Mutating a minibinder against an ascorbate-specific PTS EIIA component

The site posed a mixed chemical problem: tyrosine rings and aliphatic side chains lay among charged groups and exposed backbone, so a binder had to cover greasy surface without stranding polar atoms. The target was the ascorbate-specific PTS system EIIA component from Bacillota, and the binder had 68 residues. Nothing was measured in a lab; every structure and outcome was computed.

Target: MLQGLIDKKRYSFHEGFDTWEEAIEASCKPLIDDGAIESTYVEAIISNVNKYGAYIVIAPNICIPHAQEGVVGVNETAMCFMRTKNPVHFSNDPEQDARLFFVLASTDNEVHLQNLSNMVGLIEDDAVVNKLLDAECKEDLEEIVEMLKAKCV

Starting binder: KEDAARRRFAFFRAFLKFLIALRRAKRAGKITSAESLRFFDDFMEQFPDVDDEFADVYLRLFLLAMSQ

The predicted pose of the binder on its target:
Amino acid sequence: MLQGLIDKKRYSFHEGFDTWEEAIEASCKPLIDDGAIESTYVEAIISNVNKYGAYIVIAPNICIPHAQEGVVGVNETAMCFMRTKNPVHFSNDPEQDARLFFVLASTDNEVHLQNLSNMVGLIEDDAVVNKLLDAECKEDLEEIVEMLKAKCV
Amino acid sequence: KEDAARRRFAFFRAFLKFLIALRRAKRAGKITSAESLRFFDDFMEQFPDVDDEFADVYLRLFLLAMSQ
Repeated sequence: MLQGLIDKKRYSFHEGFDTWEEAIEASCKPLIDDGAIESTYVEAIISNVNKYGAYIVIAPNICIPHAQEGVVGVNETAMCFMRTKNPVHFSNDPEQDARLFFVLASTDNEVHLQNLSNMVGLIEDDAVVNKLLDAECKEDLEEIVEMLKAKCV
Repeated sequence: KEDAARRRFAFFRAFLKFLIALRRAKRAGKITSAESLRFFDDFMEQFPDVDDEFADVYLRLFLLAMSQ
């Protein structure tokens, strides 16, 4: 999973954002640039957060921007990654602060389930999450890939 | 419709947390594959309003994630 994101340049690194809307837009940019999603998908995510709250923040520091199945603006099943140095605030509740953003888009359930399974494998490991929180460049992501390969052996 | 969407988003968040905890326990040797399936069944019983098609998608995710 992570090697595939590196190969497709589906990652970004930022200092931070003044608003969570800007963070969501930036997190999705690699997929917009590739044509995997359109701005209407980003708008749907933002609209959902306004309507339902920050359902996308699933654990401390970890946000998974996504919208309902079948929503328009998804051209291929894809994922991308963003890390911020400073927390992005979704509310006054610091439990809804996020620094790691795993954007999910789906047109194919089988590939989508594999992407979700792989993401769970990343975020379940505190050592991996800590290295992701400190990542500032492609080379830092490559180091994490090597760490993951060593654990599989 | 809006109530259904809110329930699906809440379920997604809760299920991911559950799945992460379960995988951690299995990797630590604290549960077997058979025990993990029982925990999955117990989790799904807490959400009786989930339709069969939706439940099948999450069963497939569970099986895939626990096989890795």

The binder's first helix ran from target Lys51 and Tyr52, past Ile58, to Glu124 and Asp126. Its third helix lay along target Leu113 to Ser117. Each trial mutated the incumbent, the best binder so far.

Trial 1 introduced F9L and F54A. Benchmarked against the starting design, the variant ranked higher for predicted binding and became the incumbent. In the first helix, Leu9 kept the phenylalanine's contacts with target Asn48, Tyr52, Tyr55 and Gln68, suggesting that this niche needed no aromatic ring. Position 54 made no lasting target contact either way. Binder Glu2 gained a backbone hydrogen bond with target Tyr52, but neither mutation could be credited alone.

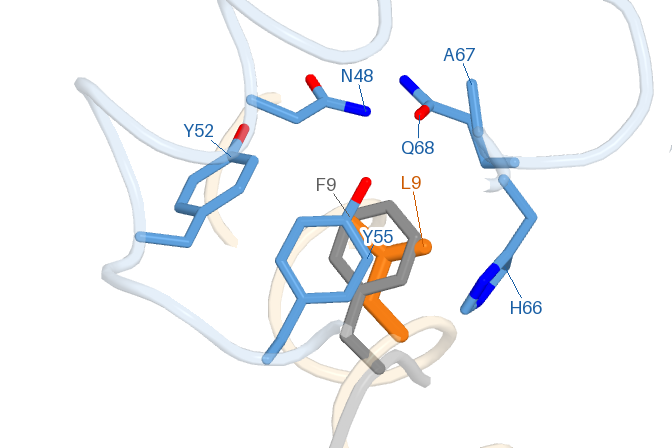
F9L among target Asn48, Tyr52, Tyr55 and Gln68, with the old side chain gray, the new one orange and target residues blue. Throughout, dashed lines are the polar contacts of just the one model drawn; the text goes by what most predictions agree on, which may be fewer bonds.

Trial 2 combined I20T, R23L and R24K. The variant was predicted to bind far less tightly than the incumbent, and could not be placed reliably. Binder Ile20 had covered target Val120 and Ile123, while Arg23 and Arg24 had formed salt bridges to target Glu124 and Asp126, respectively. Weakening hydrophobic and charged contacts together may have loosened this end of the helix.

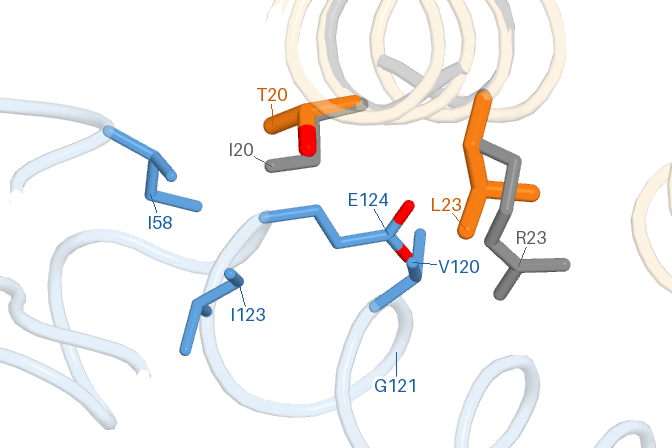
R23L and I20T, laid onto the earlier pose, near target Val120, Ile123 and Glu124.

Trial 3 carried L19M, R24K and Q68K. Its predicted affinity was lower than the incumbent's. Lys24 kept the salt bridge to target Asp126 but lost arginine's hydrogen bond to the Glu124 backbone. Met19 only grazed target Val120, where leucine had rested, and binder residue 68, in the terminal loop, switched its hydrogen bond from target Ser117 to Asn118. Any of these could have contributed.

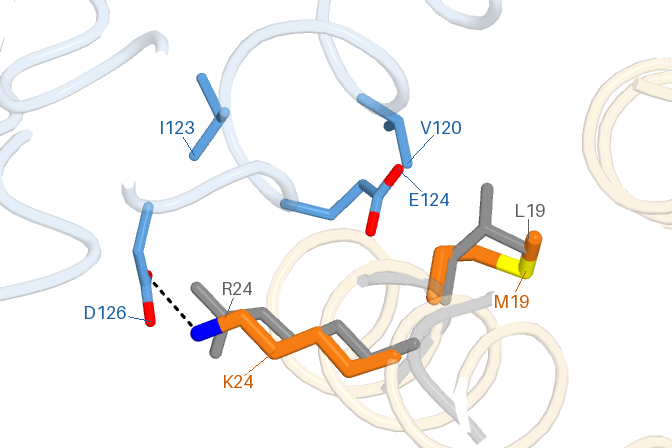
R24K and L19M beside target Val120, Glu124 and Asp126.

Trial 4 tested A5E and R6K. Predicted binding was essentially unaffected, and the incumbent stayed. Both positions still leaned against target Tyr52, and Glu5 added a hydrogen bond to it with no evident benefit, perhaps because water competes well for exposed polar groups.

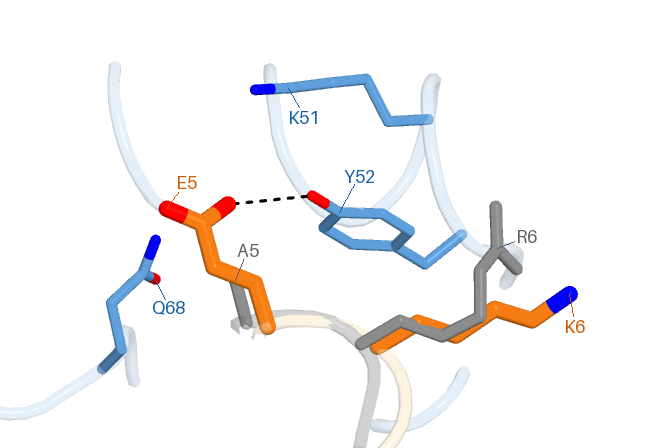
A5E and R6K beside target Lys51, Tyr52 and Gln68.

Trial 5 brought L9I, R23M and L64A. Put simply, the binder was expected to stick less tightly. Ile9, branching closer to the backbone than leucine, lost target Asn48. Met23 traded the salt bridge to target Glu124 for packing against Val120, Gly121 and Glu124. In the third helix, Ala64 scarcely reached target Ser117, whereas leucine had also covered Leu113 and Gln114. Lost packing at 9 and 64 was a plausible cause.

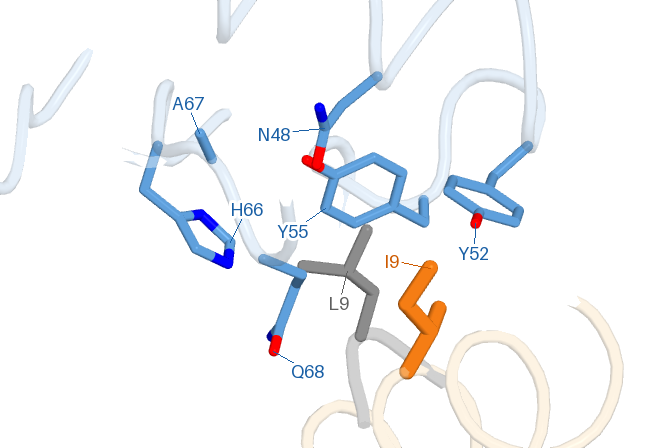
L9I among target Asn48, Tyr52, Tyr55 and Gln68.

Trial 6 paired E2R with L9M. The predicted effect on affinity was detrimental. Arg2 put a positive charge where glutamate had paired with target Lys51, and lost both that bridge and the backbone hydrogen bond with Tyr52. Met9, like isoleucine, missed target Asn48.

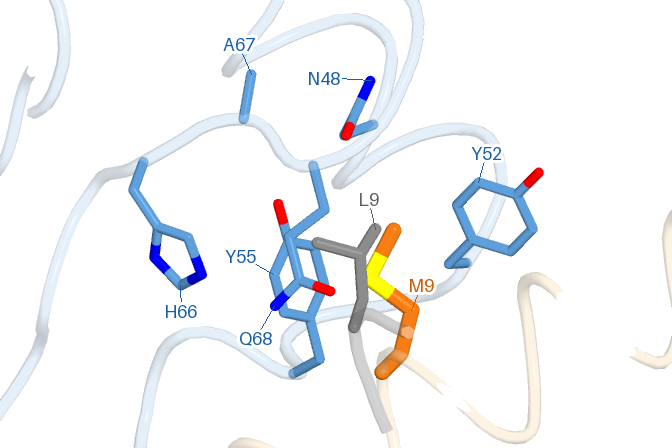
L9M among target Asn48, Tyr52, Tyr55 and Gln68.

Trial 7 introduced R24A and Q68E. Benchmarked against the incumbent, the variant ranked far lower for predicted binding, with no dependable placement. Alanine could replace neither of Arg24's polar links to target Glu124 and Asp126. Binder Gln68, formerly hydrogen-bonded to target Ser117, became acidic, so the pair may also have made the binder too negative for this region.

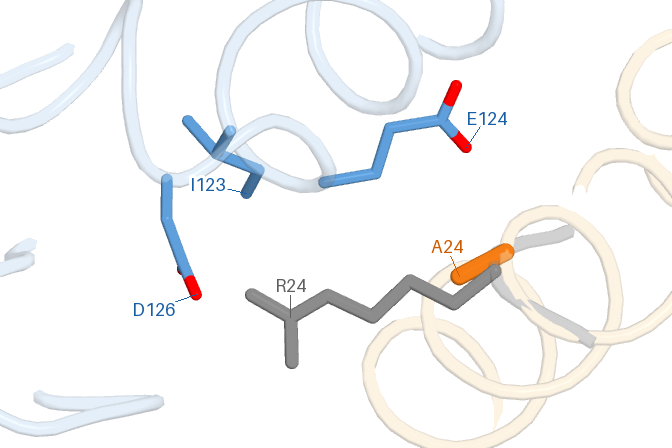
R24A, laid onto the earlier pose, near target Ile123, Glu124 and Asp126.

Trial 8 combined R8G, R13M and R24E. The variant was expected to bind far less tightly, and it docked differently. Glu24 left the acidic patch for a position near another like charge, target Asp93. Met13 lost arginine's hydrogen bond to the target Val57 backbone and occupied the niche Leu9 had filled. Gly8 brushed target Asn109, replacing an arginine without stable contacts. Charge reversal was a likely culprit, though glycine also destabilizes helices.

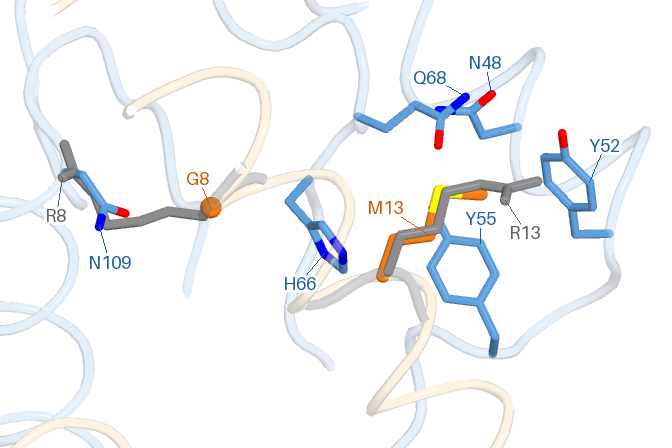
R13M and R8G, with the old binder laid onto the new pose, near target Tyr52, Tyr55 and Asn109.

Trial 9 carried L9M, F12K and Q68L. Predicted affinity was far lower, and the binding geometry was uncertain. Binder Phe12 had lain against target His66, Leu104 and Leu116, largely nonpolar surroundings where lysine's charge would probably be costly. Leu68 could not form a side-chain hydrogen bond to target Ser117, and Met9 again displaced leucine from the tyrosine niche.

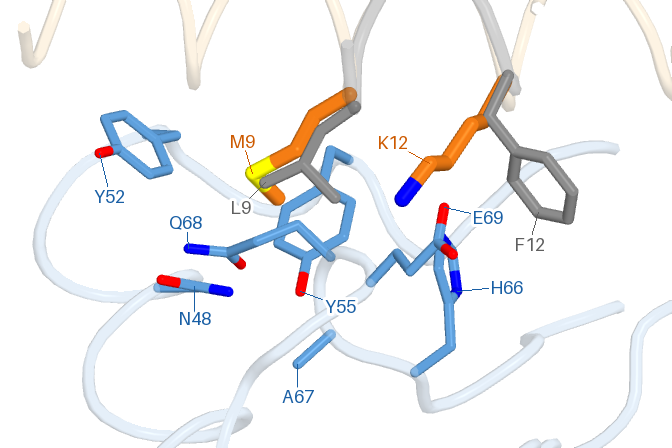
L9M and F12K, laid onto the earlier pose, near target Tyr52, Tyr55 and His66.

Trial 10 tested E2V and L64Y. Predicted binding suffered greatly, and no trustworthy complex emerged. Valine removed the charge that paired with target Lys51, while tyrosine may have been too bulky for leucine's place against target Leu113, Gln114 and Ser117.

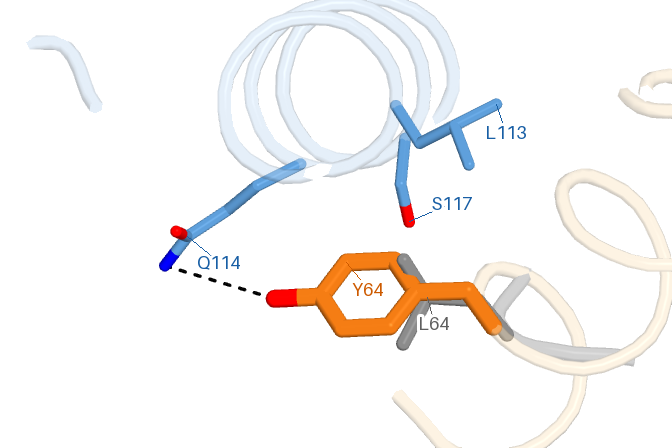
L64Y beside target Leu113, Gln114 and Ser117.

Trial 11 brought R27K, R60Y and L61K. In plain terms, the modelled binder held on less tightly. Lys27 preserved the salt bridge to target Glu124, but Tyr60 gave up arginine's contacts with target Glu110 and Leu113. Lys61 retained target Leu113 while losing Leu116 and Ser117, and binder Leu64 lost contacts too. The third helix appeared to have loosened.

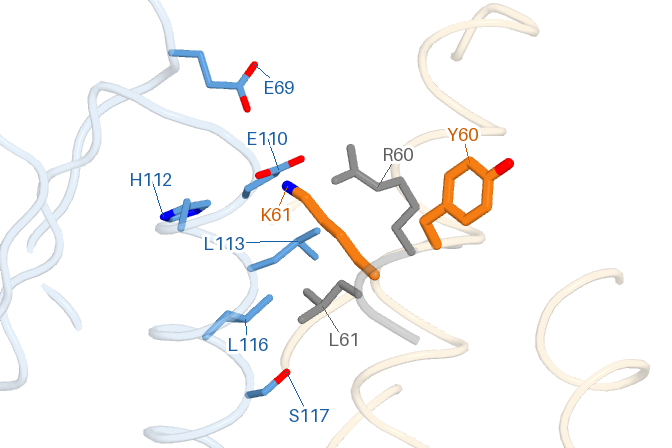
L61K and R60Y near target Glu110, Leu113, Leu116 and Ser117.

Trial 12 paired F12L with R24K. The expected effect on affinity was unfavorable. The smaller Leu12 reached target His66 but no longer Leu104 or Leu116. Lys24 again kept the bridge to target Asp126 and missed the Glu124 backbone, suggesting that charge alone did not reproduce arginine's longer, multiply donating side chain.

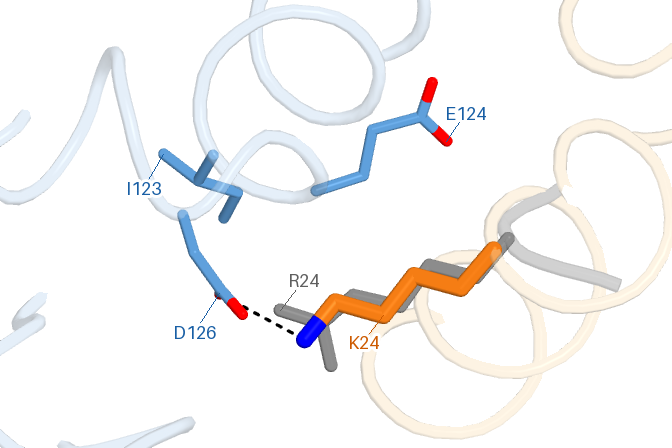
R24K beside target Ile123, Glu124 and Asp126.

Trial 13 introduced R6L and R60K. The variant ranked about level with the incumbent for predicted binding and was not kept. Leu6 still lay against target Tyr52. Lys60 lost the salt bridge to target Glu110 and most contact with Leu113, so that bridge looked dispensable, pointing toward L61K in trial 11.

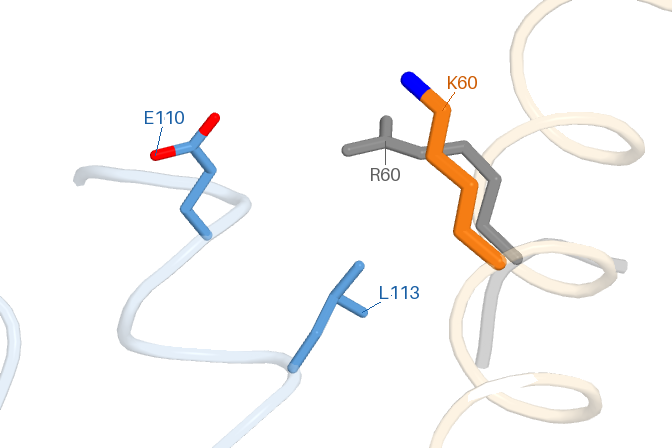
R60K near target Glu110 and Leu113.

Trial 14 combined A10W, V57D and A65V. The variant was predicted to bind more tightly and became the incumbent. Where alanine had made no lasting contact, Trp10 spread over target Gly53, Ala54 and Tyr55 and hydrogen-bonded to the Tyr52 backbone, chemistry suited to a broad ring carrying an NH donor. In the third helix, two marginal contacts grew: Asp57 hydrogen-bonded to target Asn109, and Val65 settled against target Ser117 and Val120. Their individual contributions remained unresolved.

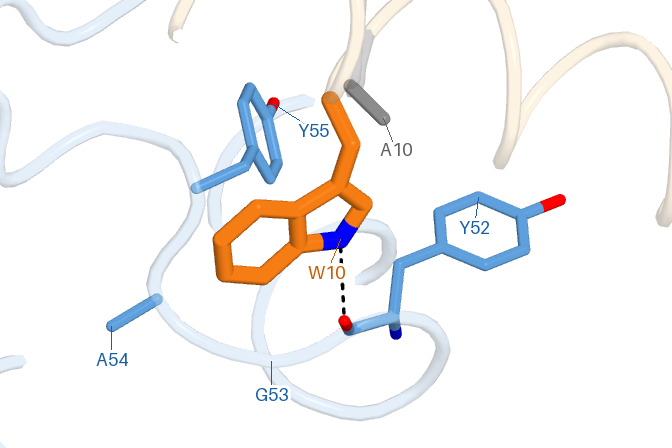
A10W beside target Tyr52, Gly53, Ala54 and Tyr55.

Trial 15 carried A5V and R23L. Predicted affinity was higher, and this variant took over as incumbent. Val5 added target Gln68 to the existing Tyr52 contact. Binder Arg23 had by then only rested against target Glu124, without a salt bridge; leucine kept that contact and added Val120. Binder Arg27 and Val65 gained hydrogen bonds with target Gly121 and Ser117, respectively. R23L had also appeared in trial 2, so that loss probably reflected its companion mutations or the earlier background.

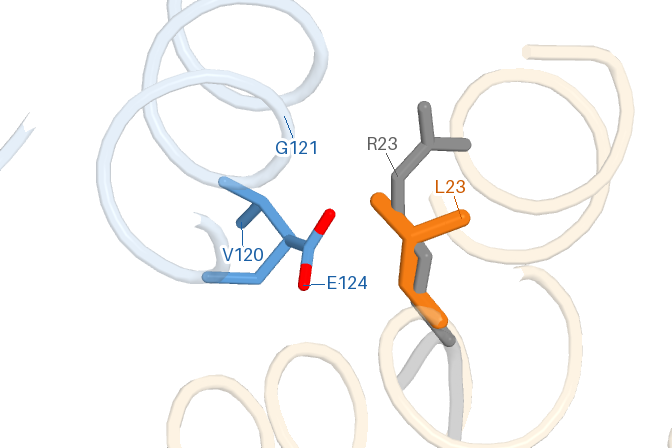
R23L beside target Val120, Gly121 and Glu124.

Trial 16 tested E2D and R13A. Predicted binding was about unchanged, and the incumbent stayed. Asp2 exchanged the salt bridge to target Lys51 for a hydrogen bond to Tyr52. Ala13 lost the bond to the target Val57 backbone and most contact with Tyr55 and Ile58, although binder Leu16 now met Ile58. The contacts did not fully explain this tolerance.

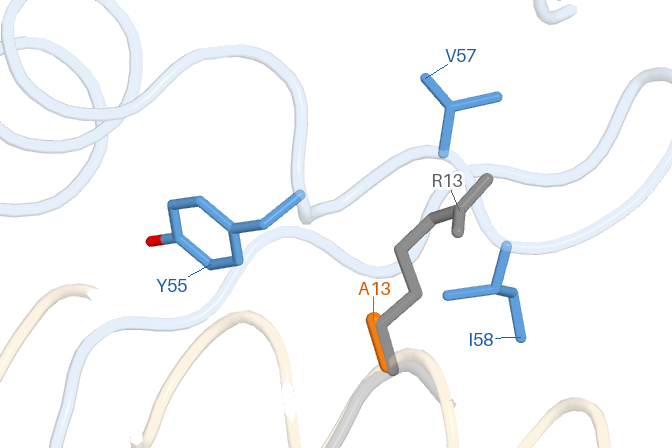
R13A near target Tyr55, Val57 and Ile58.

The best design was that of trial 15, carrying A5V, F9L, A10W, R23L, F54A, V57D and A65V. Its predicted binding ranked far above the start's, with a confidently modelled interface.

Final binder: KEDAVRRRLWFFRAFLKFLIALLRAKRAGKITSAESLRFFDDFMEQFPDVDDEAADDYLRLFLLVMSQ

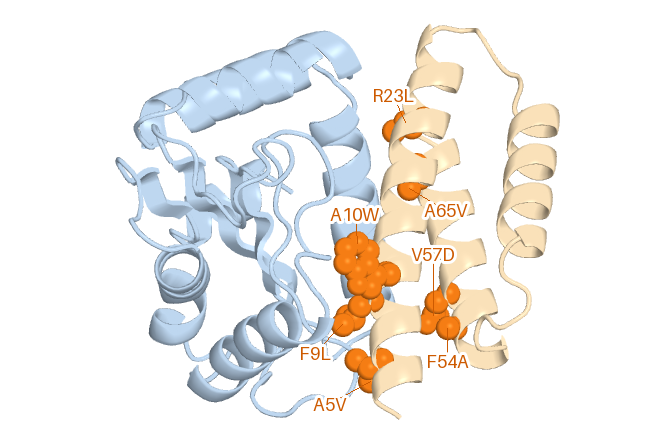
The final complex, with the target pale blue, the binder pale orange and side chains that differ from the start as orange spheres.

Although mutations always came in groups, the predictions favored a consistent chemistry. Around target Tyr52 and Tyr55, they favored binder Val5, Leu9 and Trp10, with Phe12 against target His66 and Leu116. Along target Leu113 to Val120, they favored aliphatic residues at binder positions 20, 23, 61, 64 and 65, flanked by the hydrogen-bonding Asp57 and Gln68. At target Glu124 and Asp126, they favored Arg24, supported by a positive charge at 27; every variant replacing Arg24 ranked lower. Binder positions 6, 13 and 60 tolerated some substitutions. The changes to avoid, on these predictions, were lysine on the hydrophobic contacts at 12 or 61, a smaller residue at 12, a much smaller or larger one at 64, isoleucine or methionine at 9, and loss of the acid at 2.